# An antibody Fv against a Spirochaetota nucleotidyltransferase domain

The binder covers a largely helical surface, bordered by a short strand and loops, where hydrophobic side chains lie among charged ones. This surface belongs to a polymerase beta nucleotidyltransferase domain-containing protein from a Spirochaetota bacterium, and the sequence shown may be just one domain of it.

Target: MKGINDRLQVIKKALENEPLIELALVYGSTARGDYRPDSDADIAVAGKKKFSISTLADIAVRIEKQTGITIDIIDLYSSEGLILYESICGIPLVDNPPLRTEFTIKALGFKEDFLPQLNALKLERARRFSSGY

Starting binder: VH: DVQLQESGPSLVKPSQTLSLTCSVTGDSFRIGTWSWIRKFPGNRLEYMGYVHSVGFTQYNPSLKSRISITRDTSKNQYYLDLNSVTTEDTATYYCANQFFDYWGQGTLVTVSA VL: DIVLTQSPATLSVTPGNSVSLSCRASQSVRKFLHWYQQKSHESPRLLIKAASILNSGIPSRFSGSGSGTDFTLSINSVETEDFGMYFCQQLSSYPYTFGGGTKLEIK

Folding the sequences together gives this model.
Amino acid sequence: MKGINDRLQVIKKALENEPLIELALVYGSTARGDYRPDSDADIAVAGKKKFSISTLADIAVRIEKQTGITIDIIDLYSSEGLILYESICGIPLVDNPPLRTEFTIKALGFKEDFLPQLNALKLERARRFSSGY
Amino acid sequence: DVQLQESGPSLVKPSQTLSLTCSVTGDSFRIGTWSWIRKFPGNRLEYMGYVHSVGFTQYNPSLKSRISITRDTSKNQYYLDLNSVTTEDTATYYCANQFFDYWGQGTLVTVSA
Amino acid sequence: DIVLTQSPATLSVTPGNSVSLSCRASQSVRKFLHWYQQKSHESPRLLIKAASILNSGIPSRFSGSGSGTDFTLSINSVETEDFGMYFCQQLSSYPYTFGGGTKLEIK
């Protein structure tokens, strides 16, 4: 895995130790590379089926203990909208191509319906900000 | 409105490195994976691999010893390097986004002595 | 690697008639198959996602069906702008692979 930093390597090793995880992505500021050293790491996971809230929390605690990094964890099966889009566009630290394709296709509905409008709004805000407005 | 555009030399000599740039405009999110695909004479398409905007890569195993895909997120540019080319690497090269709904126009690269 | 076999290699049709293009996978890809159109000197254009979902901006005369190993792209009442190459792509297994294409040409 080329181009991954030490923070991501530590998280990857912790995720690989979780036998129930079949797909795991890092998203948010960590995936964009604009995080602070003590920032949360946003993790999206999927197993064979949706995790219970308690199972998901136990996974997050174990990863936090192994890494020293605060983990914000979500289940891909429970995700939709912008969160799903951002999650699936993250870094696949534990990859499972069929599962990743499944959630990518699910995210396409949001992408087609809403993302062009959101992208246009972000570009318009950037133009206003750069012009000293 | 996301747009992708390939650029680079149209002629490369055997044994040299083929180097191409994919420039992305109109994408304010700047996340996800960006793929390279090539189309050989005779219309055969081959998926070459991707780079994530943070630098994580995955390559087609058939190319893994020769291929390098990199990026410069400040320029929103993605780069293909293919080492030790032969005439069999003559193809039109495309970049595409993670969802394959945006493709560049393609750039023909001929490998010839 | 998963092999996608497209048939026929060339399909001649009079505008106004309907056609069907076939893509067969060497093993199940479930529904993870895209269809593309590519006209001369243009980039591939995504038509159908996940076997049957029409991509945004694609005319409703295009449709897709199938799952597993057998997939069909249908064009109801072919228009002159529909002539060109058609490719399928599987996204079930890495590396992603493409079919050899079907050329749709005027009869």
């Amino acid at each position: 895995m080329k181009g991954i930093n030490d923070r991501l390597q530590v998280i990857k090793k912790a995720l690989e130790n979780e036998p129930l995880i079949e797909l795991a992505l890092v998203y948010g500021s960590t995936a964009r590379g604009d995080y602070r050293p003590d920032s949360d790491a946003d993790i999206a996971v999927a197993g064979k089926k949706k995790f219970s809230i308690s199972t998901l929390a136990d996974i997050a605690v174990r990863i936090e203990k192994q890494t020293g990094i605060t983990i914000d964890i979500i289940d891909l099966y429970s995700s939709e909208g912008l969160i799903l889009y951002e999650s699936i566009c993250g870094i696949p630290l534990v990859d499972n191509p069929p599962l990743r394709t499944e959630f990518t296709i699910k995210a396409l509905g949001f992408k087609e319906d809403f993302l062009p409008q959101l992208n246009a709004l972000k570009l318009e805000r950037a133009r206003r900000f750069s012009s000293g407005y | 409105d996301v747009q992708l555009q390939e650029s680079g030399p149209s002629l490369v000599k055997p044994s040299q490195t083929l180097s191409l740039t994919c420039s992305v405009t109109g994408d304010s999110f700047r996340i996800g994976t960006w793929s390279w695909i090539r189309k050989f004479p005779g219309n055969r398409l081959e998926y070459m691999g991707y780079v994530h905007s943070v630098g994580f890569t995955q390559y087609n195993p058939s190319l893994k010893s020769r291929i390098s895909i990199t990026r410069d997120t400040s320029k929103n540019q993605y780069y293909l390097d293919l080492n030790s080319v032969t005439t069999e690497d003559t193809a039109t090269y495309y970049c595409a986004n993670q969802f394959f709904d945006y493709w560049g126009q393609g750039t023909l690269v001929t490998v010839s002595a | 690697d998963i092999v996608l076999t497209q048939s026929p290699a060339t399909l001649s049709v009079t505008p106004g008639n309907s056609v069907s293009l076939s893509c067969r996978a060497s093993q199940s890809v479930r529904k993870f198959l895209h269809w593309y159109q590519q006209k001369s000197h243009e980039s591939p254009r995504l038509l159908i996602k996940a076997a049957s979902i029409l991509n945004s901006g694609i005319p409703s005369r295009f449709s897709g069906s199938g799952s597993g190993t057998d997939f069909t792209l249908s064009i109801n009442s072919v228009e002159t702008e529909d002539f060109g190459m058609y490719f399928c792509q599987q996204l079930s297994s890495y590396p992603y692979t493409f079919g050899g294409g079907t050329k749709l040409e005027i009869k």

Every structure and effect described here comes from computational prediction, and none is measured. Binder residues are marked HC (heavy chain) or LC (light chain), and unmarked residues are the target's. Numbering runs sequentially along each chain and follows no antibody scheme. Each step is compared with the parent sequence, meaning the best design up to that point.

## The far end of the long helix

Step 1. Assuming the binder acquires LC Asn55→His, the complex is predicted to be more stable. In CDR-L2, the asparagine only grazes Glu112, whereas histidine rests against it and forms a hydrogen bond. The larger ring probably brings a donor within reach of the carboxylate. HC Phe29 also picks up Tyr85. This variant becomes the parent sequence.

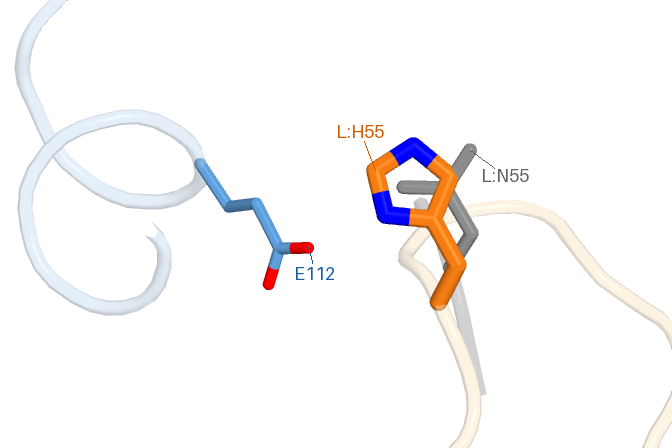
LC Asn55→His beside Glu112, with the old side chain gray, the new one orange and the target blue. These views use one predicted model apiece and draw its polar contacts as dashes; the text goes by what most predictions agree on, which may be fewer bonds.

Step 2. Predicted binding after HC Phe29→Met: sharply reduced. The CDR-H1 phenylalanine lies against Tyr85, Leu115, Leu118, Asn119 and Lys122, while methionine finds no lasting partner. Hydrogen bonds from HC Gly26 and HC Ser28 to Asn119 also vanish. A flat, rigid ring seems to seat this loop in a way that a flexible chain cannot, so the phenylalanine stays.

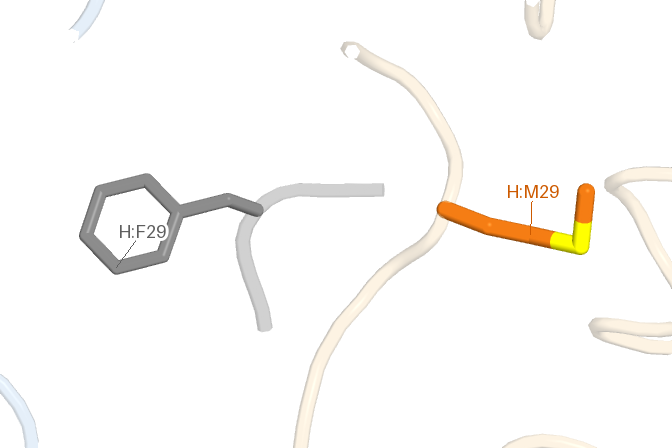
HC Phe29→Met, with the old binder overlaid on the new pose and no target residue near enough to draw.

## CDR-L3 and the target's proline pair

Step 3. Following LC Ser92→Trp, the binder is expected to hold the target less tightly. Serine just brushes Pro97 and Pro98. Tryptophan settles against Pro98, but HC Ile31 loses Arg32 and HC Val54 loses Ala31. Bulk here may buy a local contact at the expense of fit elsewhere. The substitution is dropped.

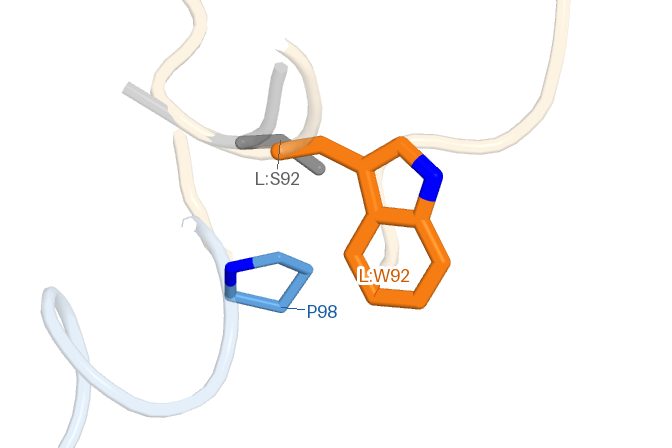
LC Ser92→Trp next to Pro98.

Step 4. The short prediction for LC Leu91→Val: likely worse binding. Both residues touch Thr101 and hydrogen-bond to it through the backbone, and HC Phe56 even gains Met1. The contacts do not explain the decline. Leucine is retained.

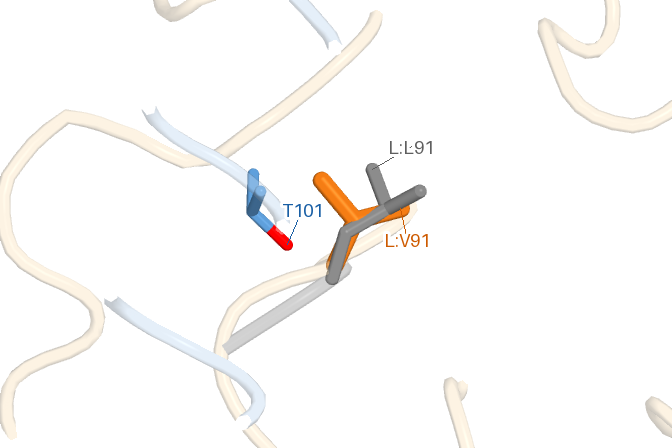
LC Leu91→Val next to Thr101.

## The CDR2 loops and their surroundings

Step 5. The modelled interaction between the target and the HC Ser53→Arg variant is essentially unaffected. A glancing contact with Ala31 becomes an equally faint one with Arg32, an unpromising partner for another positive charge. HC Phe99 gains Ala107, while HC Ser28 loses Lys122 and the backbone hydrogen bonds to Asn119 disappear, which suggests those bonds are dispensable. The parent sequence stands.

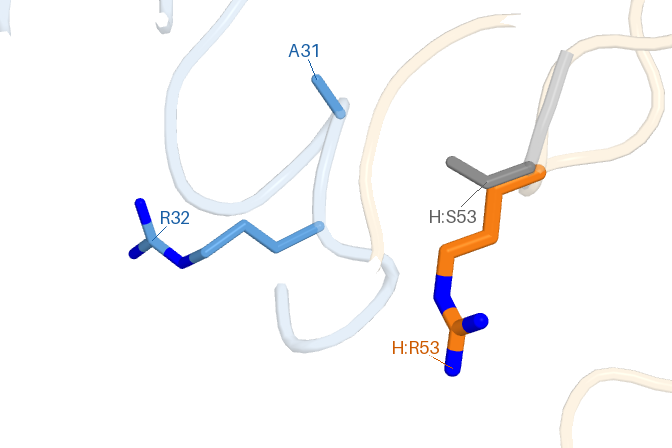
HC Ser53→Arg near Ala31 and Arg32.

Step 6. With HC Phe56→Ser + LC Lys49→Arg + LC Ser56→Gly, computed binding comes out far weaker than for the parent sequence. The small, polar serine gives up the phenylalanine's hold on Ile91 and Pro92. Arginine preserves the lysine's contact with Leu108 and salt bridge to Glu112, and glycine trades contact with Glu112 for a backbone hydrogen bond to it. The CDR-H1 bonds to Asn119 are lost too. The missing ring is a plausible cause, although this step cannot isolate it. None of the three is kept.

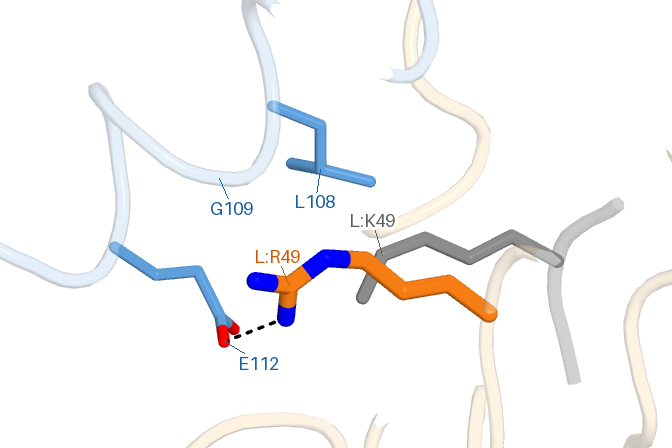
LC Lys49→Arg with Leu108, Gly109 and Glu112.

## Aromatic positions across the interface

Step 7. Assuming the binder acquires HC Phe29→Leu + LC Ser56→Gly + LC Ser92→Arg, the complex should be much less stable, by prediction. Leucine, like methionine earlier, keeps none of the ring's contacts. Glycine again hydrogen-bonds to Glu112, and arginine only skims Pro98. The binder moves on the target, losing the bonds to Asn119 while HC Asp27 forms a salt bridge with Lys122 and HC Arg30 reaches Phe129. The result echoes step 2, though blame may be shared, and the set is discarded.

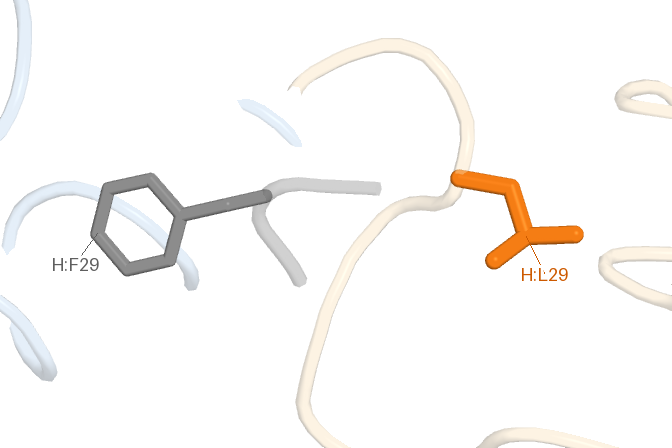
HC Phe29→Leu, with the old binder overlaid on the new pose and no target residue within drawing range.

Step 8. Predicted binding after HC Asp101→Gln + LC Phe32→Glu + LC Ser92→Phe: reduced. Neutral glutamine forfeits the salt bridge with Lys111 and hardly reaches Leu108. The old LC Phe32 ring spans Pro98, Thr101, Glu102 and Ile105, while glutamate touches Pro97 and hydrogen-bonds to Thr101, perhaps repelled by Glu102. The new LC Phe92 meets Pro98. The binder again sits differently and loses the bonds to Asn119. Any of these could contribute, and the parent sequence is unchanged.

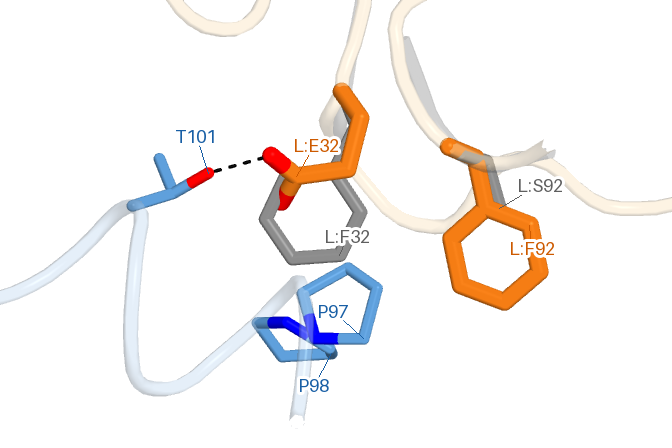
LC Phe32→Glu + LC Ser92→Phe near Pro97, Pro98 and Thr101, with the old binder overlaid on the new pose.

Step 9. Following HC Phe99→Trp + LC Ser92→Tyr + LC Tyr94→Phe, the binder is predicted to bind far less tightly. No reliable placement emerges, so the new contacts cannot be read. In the parent sequence, HC Phe99 nestles among Tyr85, Cys89, Thr104, Leu108 and Lys111, while the two LC residues only graze the prolines. Tryptophan may overfill that site, but this is conjecture. All three are set aside.

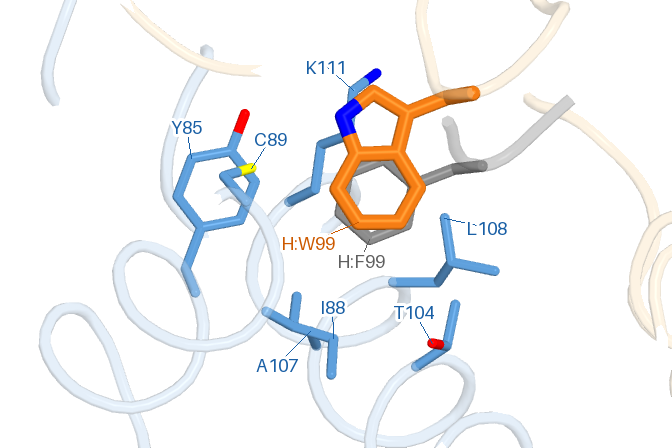
HC Phe99→Trp with Tyr85, Ile88, Cys89, Thr104, Ala107, Leu108 and Lys111.

Step 10. The short prediction for LC Ser92→Leu: likely worse binding. Leucine reaches Pro98 more fully than serine does, but LC Phe32 lets go of Ile105. As with tryptophan in step 3, enlarging this residue appears to disturb other contacts. Serine remains.

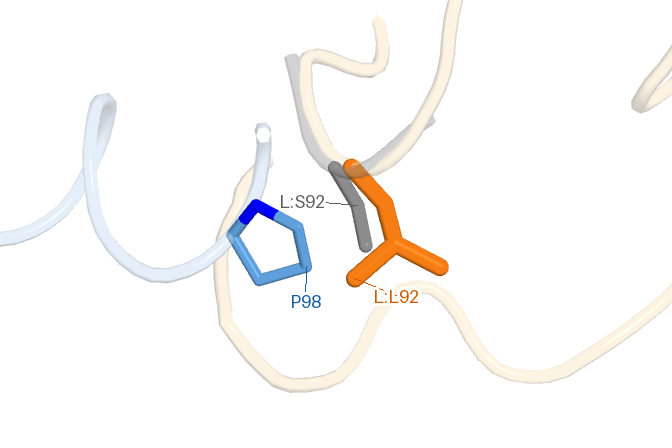
LC Ser92→Leu next to Pro98.

## The strand and the patch around Ala31

Step 11. The modelled interaction between the target and the HC Phe56→Trp variant benefits. Phenylalanine covers Ile91 and Pro92. Tryptophan keeps Ile91, leaves Pro92 and extends to Leu93, Leu8, Gln9 and Lys12. Its broader ring probably buries more nonpolar surface between the strand and the N-terminal helix. HC Phe99 gains Ala107, while HC Ser28 loses Lys122 and HC Phe29 loses Tyr85. This variant is the new parent sequence.

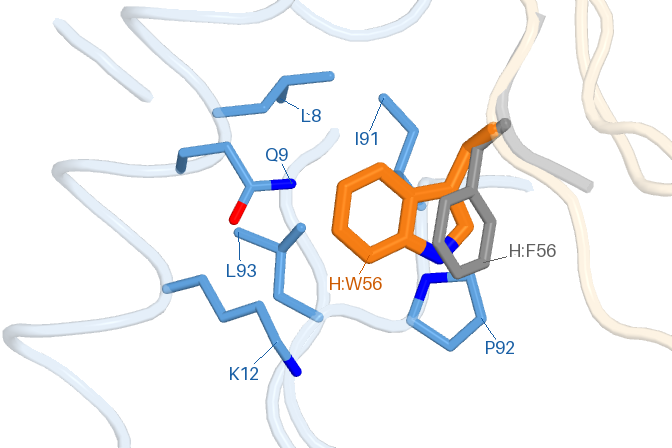
HC Phe56→Trp among Leu8, Gln9, Lys12, Ile91, Pro92 and Leu93.

Step 12. With HC Ile31→Pro + LC Arg30→Tyr + LC Ser92→Phe, computed binding comes out far weaker than for the parent sequence. Proline touches Arg32 where isoleucine touched Cys89, and the backbone hydrogen bond between HC Gly32 and Cys89 breaks. Tyrosine loses the arginine's faint contacts with Pro98 and Glu102. Phenylalanine meets Pro98 while LC Phe32 loses Ile105, recalling step 10. HC Arg30 gains a hydrogen bond to Tyr85, apparently too little to compensate. The combination is dropped.

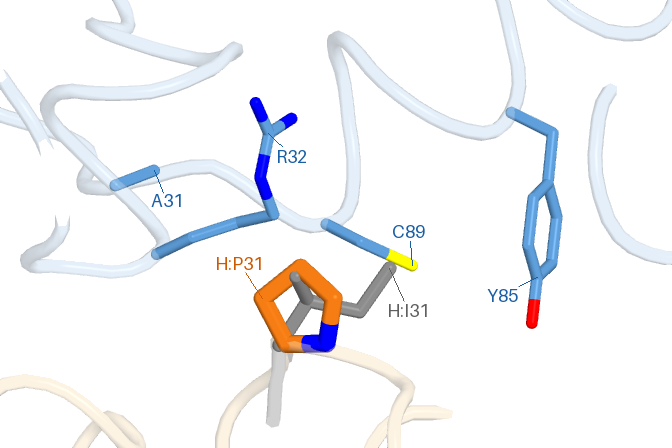
HC Ile31→Pro with Ala31, Arg32, Tyr85 and Cys89.

Step 13. Assuming the binder acquires HC Ile31→Pro + HC Gln98→Leu + LC Phe32→Tyr, the complex is predicted to be more stable. Proline leaves Cys89 for Ala31 and Arg32. Leucine exchanges glutamine's hydrogen bond to the Ile88 backbone for nonpolar contact with Ile88, and still touches Cys89. Tyrosine keeps Pro98, Thr101 and Glu102, gives up Ile105 and hydrogen-bonds to Glu102, presumably through its added hydroxyl. The bonds from HC Gly32 to Cys89 and from HC His52 to Gly90 are absent. No single substitution can claim the gain, but proline is evidently tolerated in this company. All three enter the parent sequence.

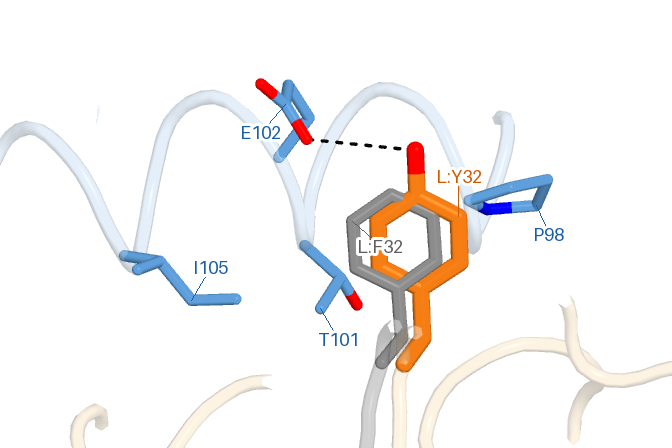
LC Phe32→Tyr with Pro98, Thr101, Glu102 and Ile105.

Step 14. Predicted binding after HC Val54→Phe: greatly reduced. Valine sits against Ile91, whereas phenylalanine lies against Ala31 and Arg32. Nearby, HC His52 loses Ala31 and regains its bond to Gly90. The ring may be too large for the place valine fills, although the contacts only partly explain so steep a drop. Valine is kept.

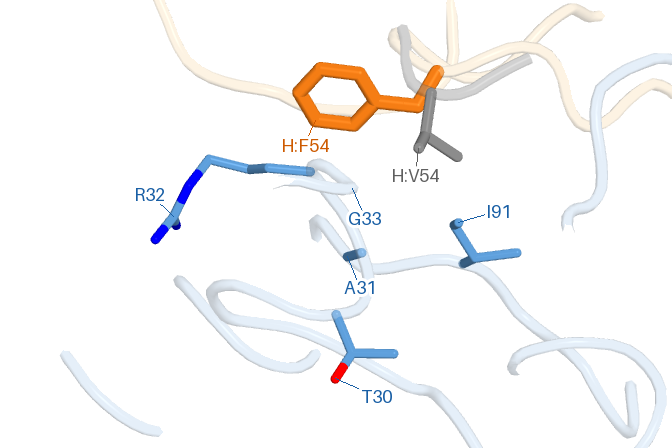
HC Val54→Phe with Thr30, Ala31, Arg32, Gly33 and Ile91.

## The light chain along the helix

Step 15. Following LC Ser56→Asn + LC Leu91→Tyr + LC Ser93→Val, the binder is expected to hold the target much less tightly. Asparagine still touches Glu112, and valine loses serine's slight contact with Pro97. Tyrosine contacts Pro98 and Thr101 but lacks leucine's backbone hydrogen bond to the latter. HC Phe29 gains Leu82, Tyr85 and Leu115, yet LC Tyr32 loses Thr101, LC His34 loses Ile105, and the salt bridge from LC Lys49 to Glu112 breaks. The larger ring may push the light chain off the helix, though its effect is not isolated. The parent sequence stands.

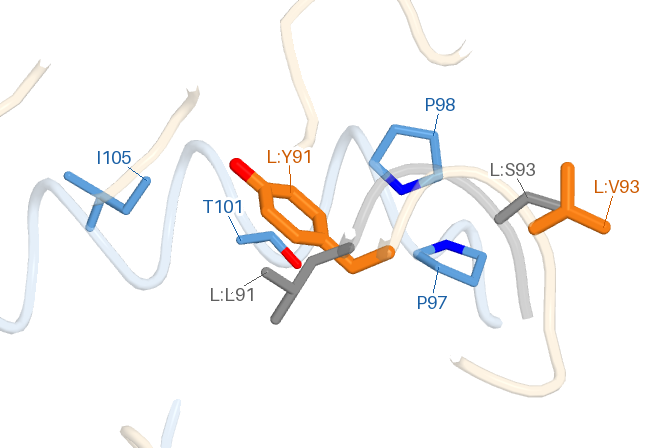
LC Leu91→Tyr + LC Ser93→Val near Pro97, Pro98, Thr101 and Ile105.

## What this target wants

The best design is the one from step 13, carrying HC Ile31→Pro + HC Phe56→Trp + HC Gln98→Leu + LC Phe32→Tyr + LC Asn55→His. It is predicted to bind far better than the starting binder, with a confidently modelled interface.

Final binder: VH: DVQLQESGPSLVKPSQTLSLTCSVTGDSFRPGTWSWIRKFPGNRLEYMGYVHSVGWTQYNPSLKSRISITRDTSKNQYYLDLNSVTTEDTATYYCANLFFDYWGQGTLVTVSA VL: DIVLTQSPATLSVTPGNSVSLSCRASQSVRKYLHWYQQKSHESPRLLIKAASILHSGIPSRFSGSGSGTDFTLSINSVETEDFGMYFCQQLSSYPYTFGGGTKLEIK

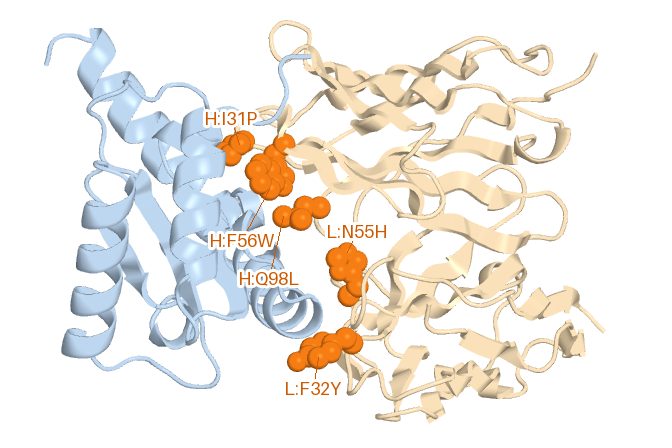
The whole final complex, with the target pale blue, the binder pale orange and side chains that differ from the start as orange spheres.

The predictions favor hydrophobic side chains of well-matched size on the heavy chain: broad HC Trp56 across Leu8, Lys12, Ile91 and Leu93, compact HC Val54 against Ile91, and HC Phe99 between Tyr85 and Leu108. HC Phe29 is preferred to methionine or leucine, even though it ends up touching only Lys122. HC Pro31, HC Leu98 and LC Tyr32 are supported as a group.

Along the helix, the predictions favor polar partners for the target's charges: LC His55 and LC Lys49 at Glu112, HC Asp101 at Lys111, and LC Tyr32 at Glu102. LC Leu91 suits Thr101, and LC Ser92 is best left small, since every variant that enlarges it fares worse. They argue against removing the interface's aromatic rings, and against adding bulk at HC Val54 or in CDR-L3 merely to gain a contact.